Engineer: What surface does the binder cover?

Analyst: A largely hydrophobic patch, formed by a helical stretch and nearby loops, on the fatty acid-binding protein of Tyrophagus putrescentiae. Everything said here about binding comes from computed structures, not measurements.

Engineer: The target sequence is: MVQLNGSYKLEKSDNFDAFLKELGVNFVTRNLAKSASPTVEVIVDGDSYTIKTSSTLKNSEIKFKLGEEFEEDRADGKKVQTSVTKEGDNKLVQVQKGDKPVTIVREFSEEGLTVTATVNGVTSVRFYKRQ

The starting design, a two-helix minibinder, is: SHLSRAERRAEYRQERRGVRLLIAIVRRKIRDVYRNGGPASRPEAYRELRRMLREYRARLAELNRLLA

In silico complex, binder last:
């Protein structure tokens, strides 16, 4: 079984600027975000999850229970209704609702965490190595 | 792209303004490191800020060349 708890450091990023641009994030914020090398910490307590993202420039955090909607502050400055479900033992599927729906798939393995985010057909893939 | 030469140059100038702002932001954060214990107090943060500064300065130089 794959352990979800842990710290994961960004190692590879593909198409993240294009994803953020499609989401409507301004030039300065996009460039700060894509230049950062964040660490993601995942804390699991039953069906309750905390996902912390930290970098030199910005820290953020979401807390949720699987299947329960919550309000999330998004990079484009909007508040969106979000839910997260678990598929099998190793995959979290996050859906952000609204006029620009976003799907974020977090897939865990022994090597790390792959985050695939899609908005309007624009897909970013980021790999975080398990620490 | 179907952008005219003038439109493409305007986009480069807009990007250059943004990159200059990015450099200013990172430089301010580096100054904060020096005022609060110096690079040795926060070595990983300092290294990341220096890397960002190098990347943004390289892009600025490229934009200056493209707009020459």
């Amino acid at each position: 079984m794959v352990q979800l708890n842990g710290s994961y450091k960004l190692e590879k990023s593909d198409n993240f600027d294009a994803f953020l641009k499609e989401l409507g994030v301004n030039f300065v914020t996009r460039n700060l975000a894509k230049s950062a090398s964040p660490t993601v910490e995942v804390i699991v307590d039953g069906d309750s999850y905390t996902i912390k993202t930290s970098s030199t420039l910005k820290n953020s955090e979401i807390k949720f229970k699987l299947g329960e909607e919550f309000e999330e502050d998004r990079a484009d400055g909007k508040k969106v209704q979000t839910s997260v479900t678990k598929e099998g033992d190793n995959k979290l599927v996050q859906v952000q609702k609204g006029d620009k729906p976003v799907t974020i798939v977090r897939e865990f393995s022994e090597e790390g965490l792959t985050v695939t985010a899609t908005v309007n057909g624009v897909t970013s893939v980021r790999f975080y190595k398990r620490q | 792209s179907h952008l005219s030469r003038a439109e493409r140059r305007a986009e480069y100038r807009q990007e250059r303004r943004g990159v200059r702002l990015l450099i200013a932001i990172v430089r301010r954060k580096i100054r904060d490191v020096y005022r609060n214990g110096g690079p040795a107090s926060r070595p990983e943060a300092y290294r990341e800020l220096r890397r960002m500064l190098r990347e943004y300065r390289a892009r600025l130089a490229e934009l200056n060349r493209l707009l020459a």

How do they meet?

Analyst: The binder's first helix lies against target Phe27, Val28, Asn31, Leu32 and Leu57. Its second reaches target Asn31, Ser35, Ala36, Thr56 and Leu57. Mutations always refer to the binder.

Engineer: Take G18V with E55T. Gly18 grazes target Phe27 and Val28, and Glu55 grazes target Ser35.

Analyst: The pair is computed to be strongly unfavorable, leaving no reliable pose. Valine may crowd a spot where glycine fits, but the two effects can't be separated.

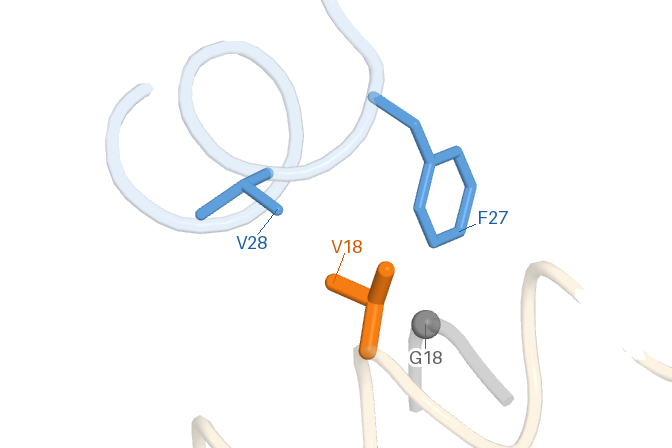
G18V beside target Phe27 and Val28, with the old side chain gray, the new one orange and target residues blue. Dashes in these pictures mark polar contacts in a single prediction; some don't hold up in repeat predictions, and the text doesn't count them.

Engineer: What about K29F? Lys29, in the first helix, rests against target Leu57.

Analyst: This design is predicted to bind much more tightly and becomes the running best. Phe29 keeps the Leu57 contact, and binder Ala45 now meets target Thr56. An aromatic ring probably covers leucine better than a flexible, charged lysine does.

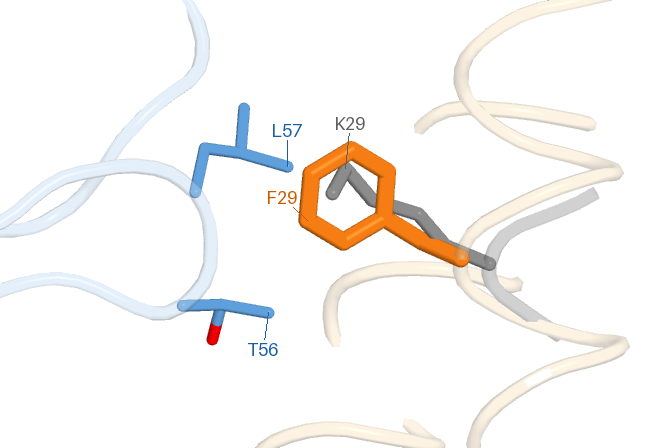
K29F with target Thr56 and Leu57.

Engineer: And F29M with R57K? Phe29 sits on target Leu57, while binder Arg57 has no lasting contact.

Analyst: Predicted binding is far weaker, with no dependable placement. Losing the rigid ring is the likelier cause, though neither mutation is isolated.

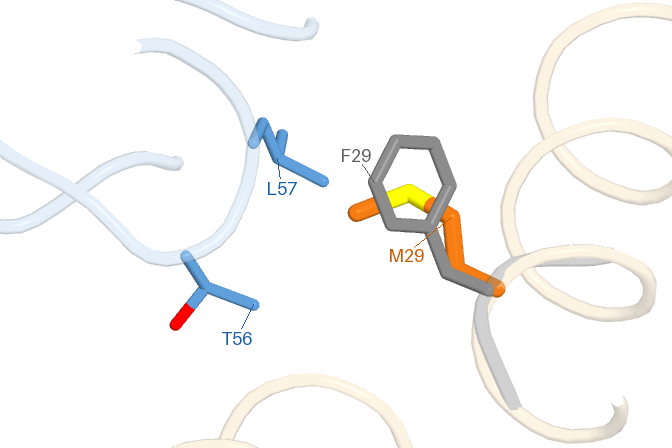
F29M laid onto the earlier pose, with target Thr56 and Leu57.

Engineer: Consider L22M and L49H. Leu22 nestles among target Val28, Asn31 and Leu32, and Leu49 lies against target Thr56.

Analyst: Together they are computed to be very unfavorable, and the binder finds no clear position. Flexible methionine and polar histidine may each fit worse than leucine.

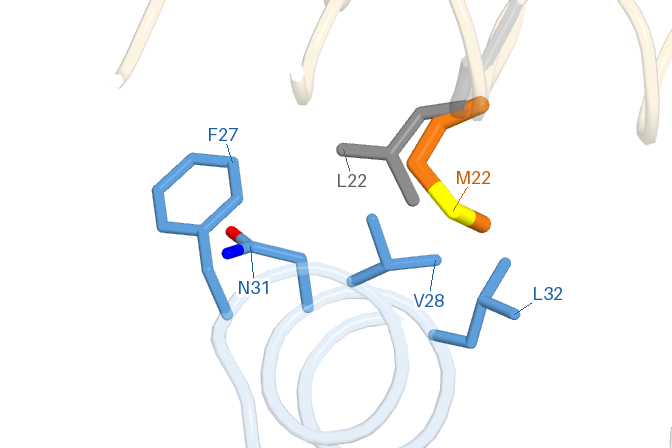
L22M laid onto the earlier pose, with target Phe27, Val28, Asn31 and Leu32.

Engineer: How about L22E, A45W, R51H and Y56L? Leu22 has those same partners, and Ala45 touches target Thr56. Arg51 hydrogen-bonds to the target's Ser35 backbone, and Tyr56 to its Asn31 backbone and Ser35.

Analyst: The design is predicted to bind far more weakly and lacks a trustworthy pose. Plausible causes include a charge among hydrophobic residues, added bulk and disrupted hydrogen bonds.

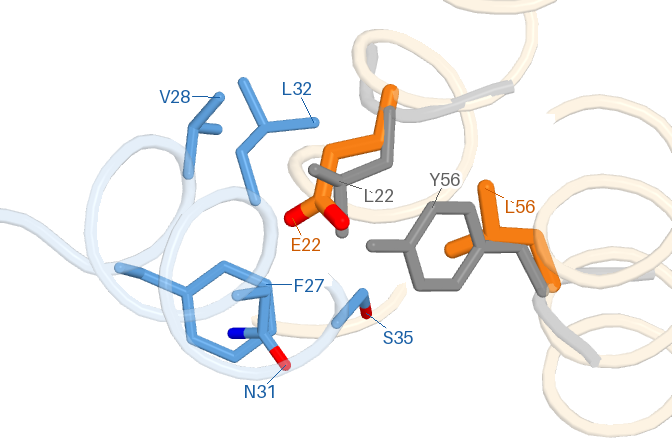
L22E and Y56L laid onto the earlier pose, with target Val28, Asn31, Leu32 and Ser35.

Engineer: What do S4T and L21I do? Ser4 is in a loop with no regular target contact, and Leu21 leans on target Val28.

Analyst: They are computed to be favorable, so both carry into the new running best. Ile21 still meets Val28, and Thr4 stays uninvolved. Isoleucine may fit more snugly, but the contacts don't settle which mutation helps.

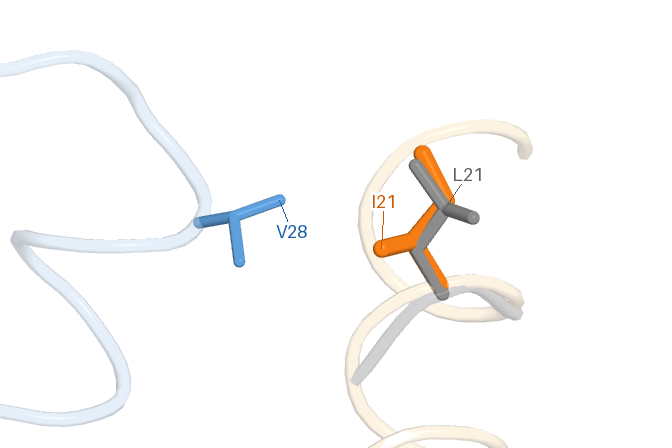
L21I with target Val28.

Engineer: Take Y56D alone. Tyr56, in the second helix, hydrogen-bonds to target Asn31 and Ser35.

Analyst: Much weaker binding is predicted, and no convincing pose remains. Aspartate is probably too short to reach those partners, and it puts a charge where the ring was.

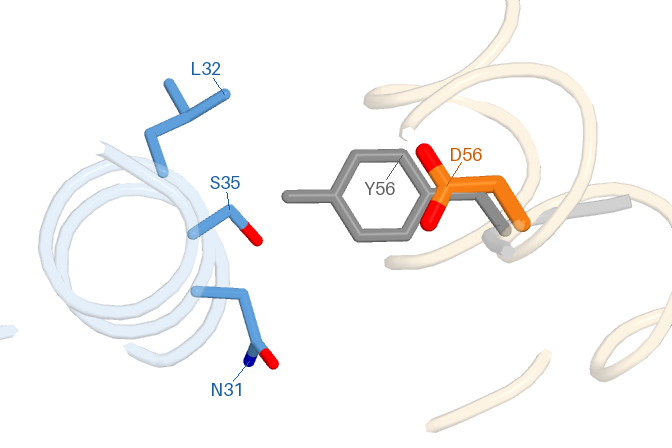
Y56D laid onto the earlier pose, with target Asn31, Leu32 and Ser35.

Engineer: What of I25L, E44F, E48R and E55D? In the running best, Ile25 presses on target Leu32, and Glu44 forms a salt bridge with target Lys9. Glu48 skims target Ser35, Ala36, Ser37 and Thr56, while Glu55 has no stable partner.

Analyst: This set is computed to be highly unfavorable, with the placement uncertain. Phenylalanine can't keep the salt bridge, but altered packing or the charge reversal could also be responsible.

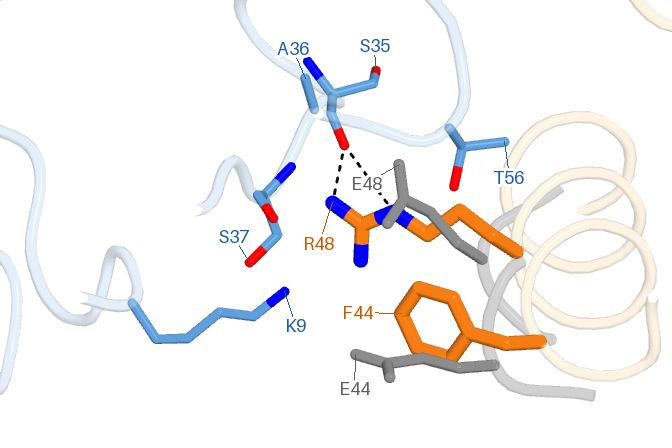
E48R and E44F with target Lys9, Ser35, Ala36, Ser37 and Thr56.

Engineer: And F29I, A45L, E48K and L49K? Phe29 covers target Leu57, Ala45 and Leu49 meet target Thr56, and Glu48 brushes the same area.

Analyst: The design is predicted to bind much more weakly. The pose shifts, and none of the new residues holds a contact. Binder Glu15, Ile21 and Ile25 lose their packing, while Glu55 and Tyr56 move onto target Phe27, and Tyr56 gains a hydrogen bond to target Asn31. The mutations may jointly loosen the grip on the Thr56 loop.

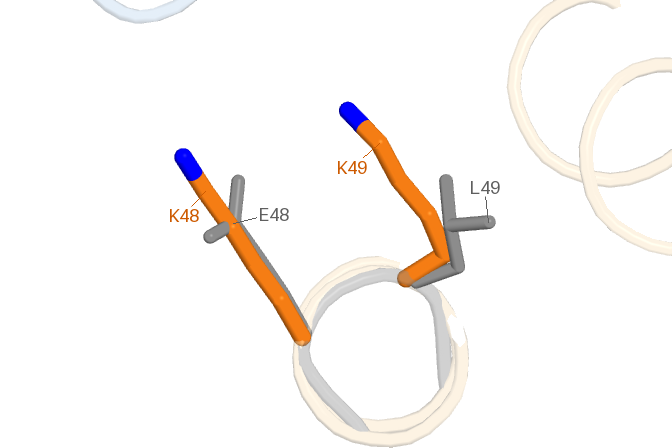
E48K and L49K, with the old binder laid onto the new pose and no target residue close enough to draw.

Engineer: Consider I21S, V26I, F29L and A45Y. Ile21 touches target Val28, Phe29 target Leu57 and Ala45 target Thr56. Val26 has no consistent contact.

Analyst: The combination is computed to be strongly unfavorable and has no credible pose. Smaller residues at 21 and 29 may leave gaps, and tyrosine may crowd the loop.

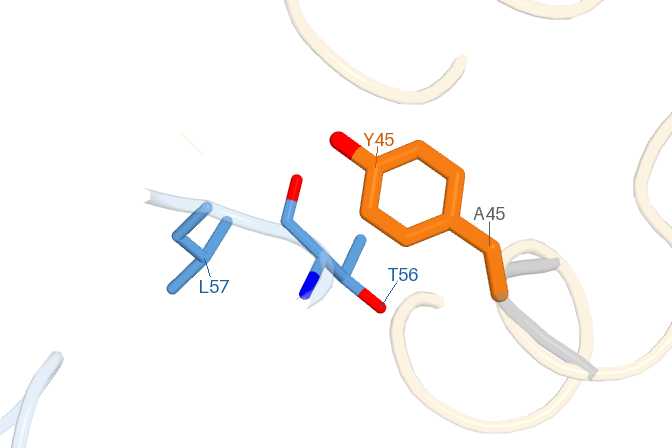
A45Y laid onto the earlier pose, with target Thr56 and Leu57.

Engineer: What about I21T, A45P, L49P and M52F? Ile21 meets target Val28, Ala45 and Leu49 target Thr56, and Met52 target Ser35 and Leu57.

Analyst: Binding is predicted to be far weaker, in a different pose. Thr21 and Pro49 have no settled contact, Pro45 lies on target Lys34 and Ser35, and Phe52 only grazes target Asn31 and Lys34. Prolines break backbone hydrogen bonding, so they may distort the second helix.

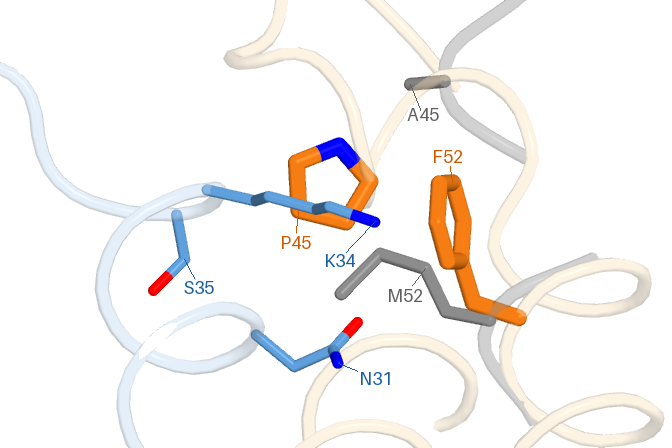
M52F and A45P with target Asn31, Lys34 and Ser35, the old binder laid onto the new pose.

Engineer: How does I25L do by itself? Ile25, in the first helix, presses on target Leu32.

Analyst: Even alone it is computed to be very unfavorable. Leu25 merely brushes target Val28 and Leu32. The two isomers are the same size, so isoleucine's branch near the backbone probably provides the fit.

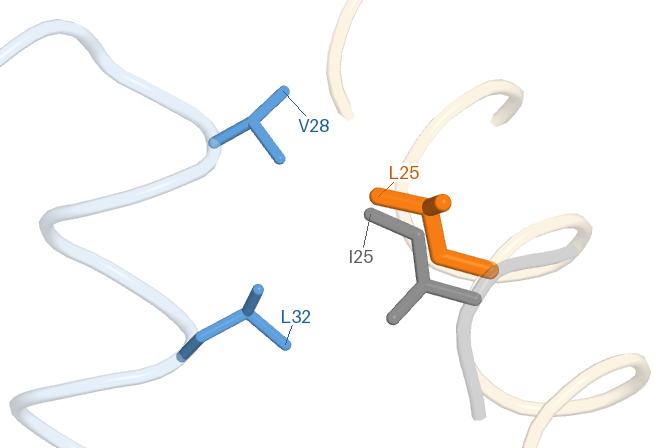
I25L with target Val28 and Leu32.

Engineer: And I25F, replacing that same contact with target Leu32?

Analyst: This design is predicted to bind much more weakly too. Phe25 packs against target Val28 instead, and binder Ala45 loses target Thr56. As with leucine, hydrophobicity seems insufficient without the matching shape.

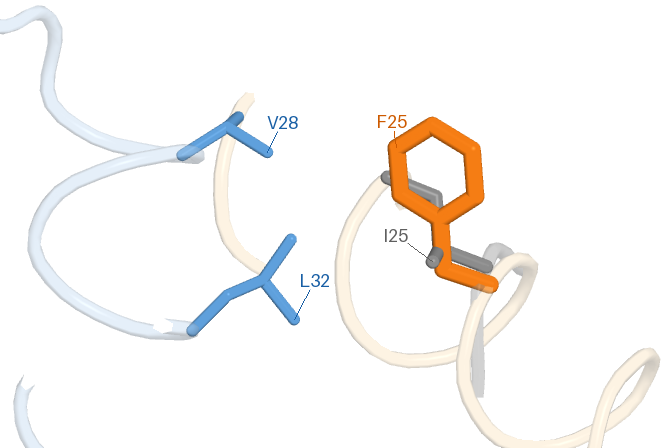
I25F with target Val28 and Leu32.

Engineer: Take E48D. Glu48 lightly touches target Ser35, Ala36, Ser37 and Thr56.

Analyst: The mutation is computed to be about neutral, so Glu48 stays. The shorter Asp48 grazes only Thr56, suggesting that the other light contacts contribute little.

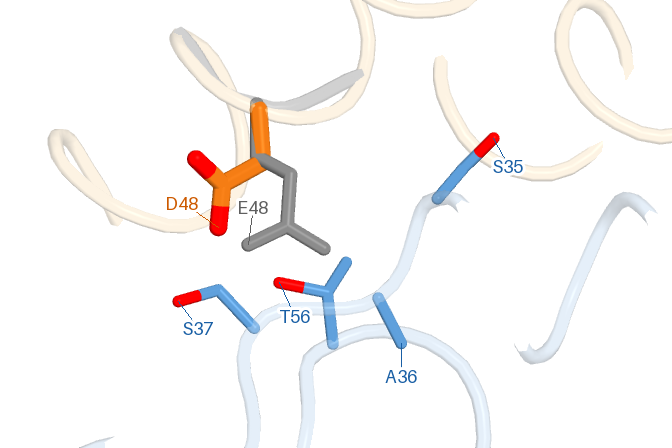
E48D with target Ser35, Ala36, Ser37 and Thr56.

Engineer: What if that lightly touching glutamate becomes aromatic, with E48F?

Analyst: Predicted binding is essentially unchanged, and so is the running best. Phe48 does pack against target Ser35, Thr56 and Leu57, so added contact need not bring a gain. This position appears tolerant.

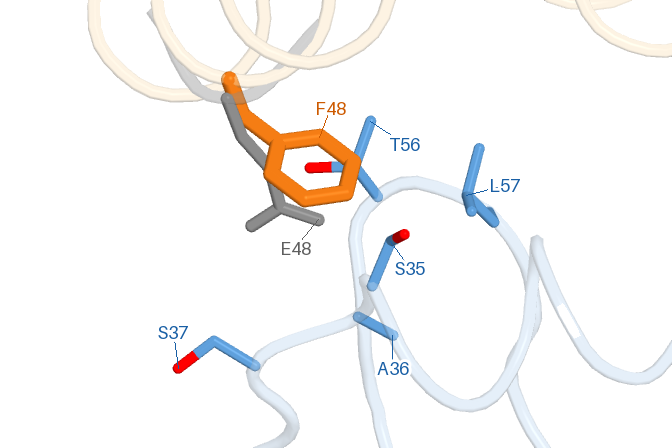
E48F with target Ser35, Ala36, Ser37, Thr56 and Leu57.

Engineer: How about Q14E, R35N, R50M and R57Q? None of these binder residues has a persistent target contact.

Analyst: The design is predicted to bind more tightly and becomes the running best, keeping all four. The new residues also stay off the target, so their contacts don't explain the gain. Lower positive charge might help, but that is conjecture.

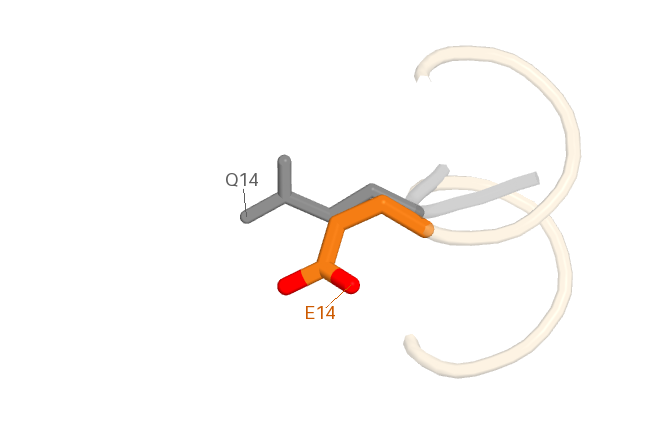
Q14E, with no target residue close enough to draw.

Engineer: And A45L with E48S? Ala45 rests on target Thr56, and in the running best Glu48 hydrogen-bonds to it.

Analyst: The pair is computed to be strongly unfavorable. Both new residues only skim Thr56, binder Ile25 loses target Leu32, and binder Arg51 loses its bond to target Ser35. Given the earlier tolerance at 48, leucine's bulk is the likelier cause, though it isn't isolated.

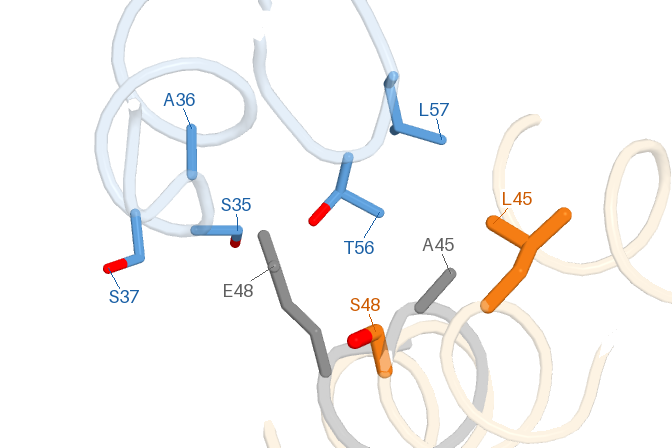
E48S and A45L with target Ser35, Ala36, Ser37, Thr56 and Leu57.

Engineer: Which design is best overall?

Analyst: The one carrying S4T, Q14E, L21I, K29F, R35N, R50M and R57Q. It has a confidently modelled interface and is predicted to bind far more tightly than the start.

Its sequence is: SHLTRAERRAEYREERRGVRILIAIVRRFIRDVYNNGGPASRPEAYRELMRMLREYQARLAELNRLLA

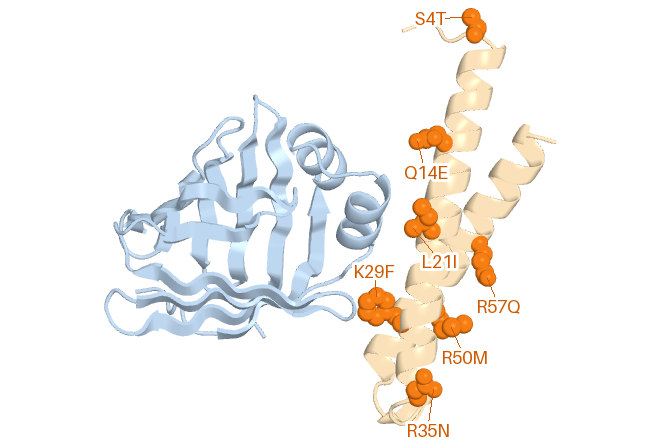
The final complex, with the target pale blue, the binder pale orange and side chains that differ from the start as orange spheres.

Engineer: So what does this target want from a binder?

Analyst: The predictions favor closely fitted, mostly hydrophobic packing from the first helix: Glu15 and Val19 on target Phe27, Ile21 and Leu22 on target Val28, Leu22 and Ile25 on target Leu32, and Phe29 on target Leu57. From the second helix, they favor small Ala45 and hydrophobic Leu49 at target Thr56, Met52 at target Ser35 and Leu57, and long hydrogen-bonding side chains, Arg51 and Tyr56, around target Asn31 and Ser35.

Single mutations give the firmest support to phenylalanine at 29, isoleucine at 25 and tyrosine at 56, while 48 accepts glutamate, aspartate or phenylalanine. The predictions argue against leucine or phenylalanine at 25 and aspartate at 56. Less certainly, since these come only in combinations, they discourage bulk at 45, replacing Leu22 or Leu49, and prolines in the second helix.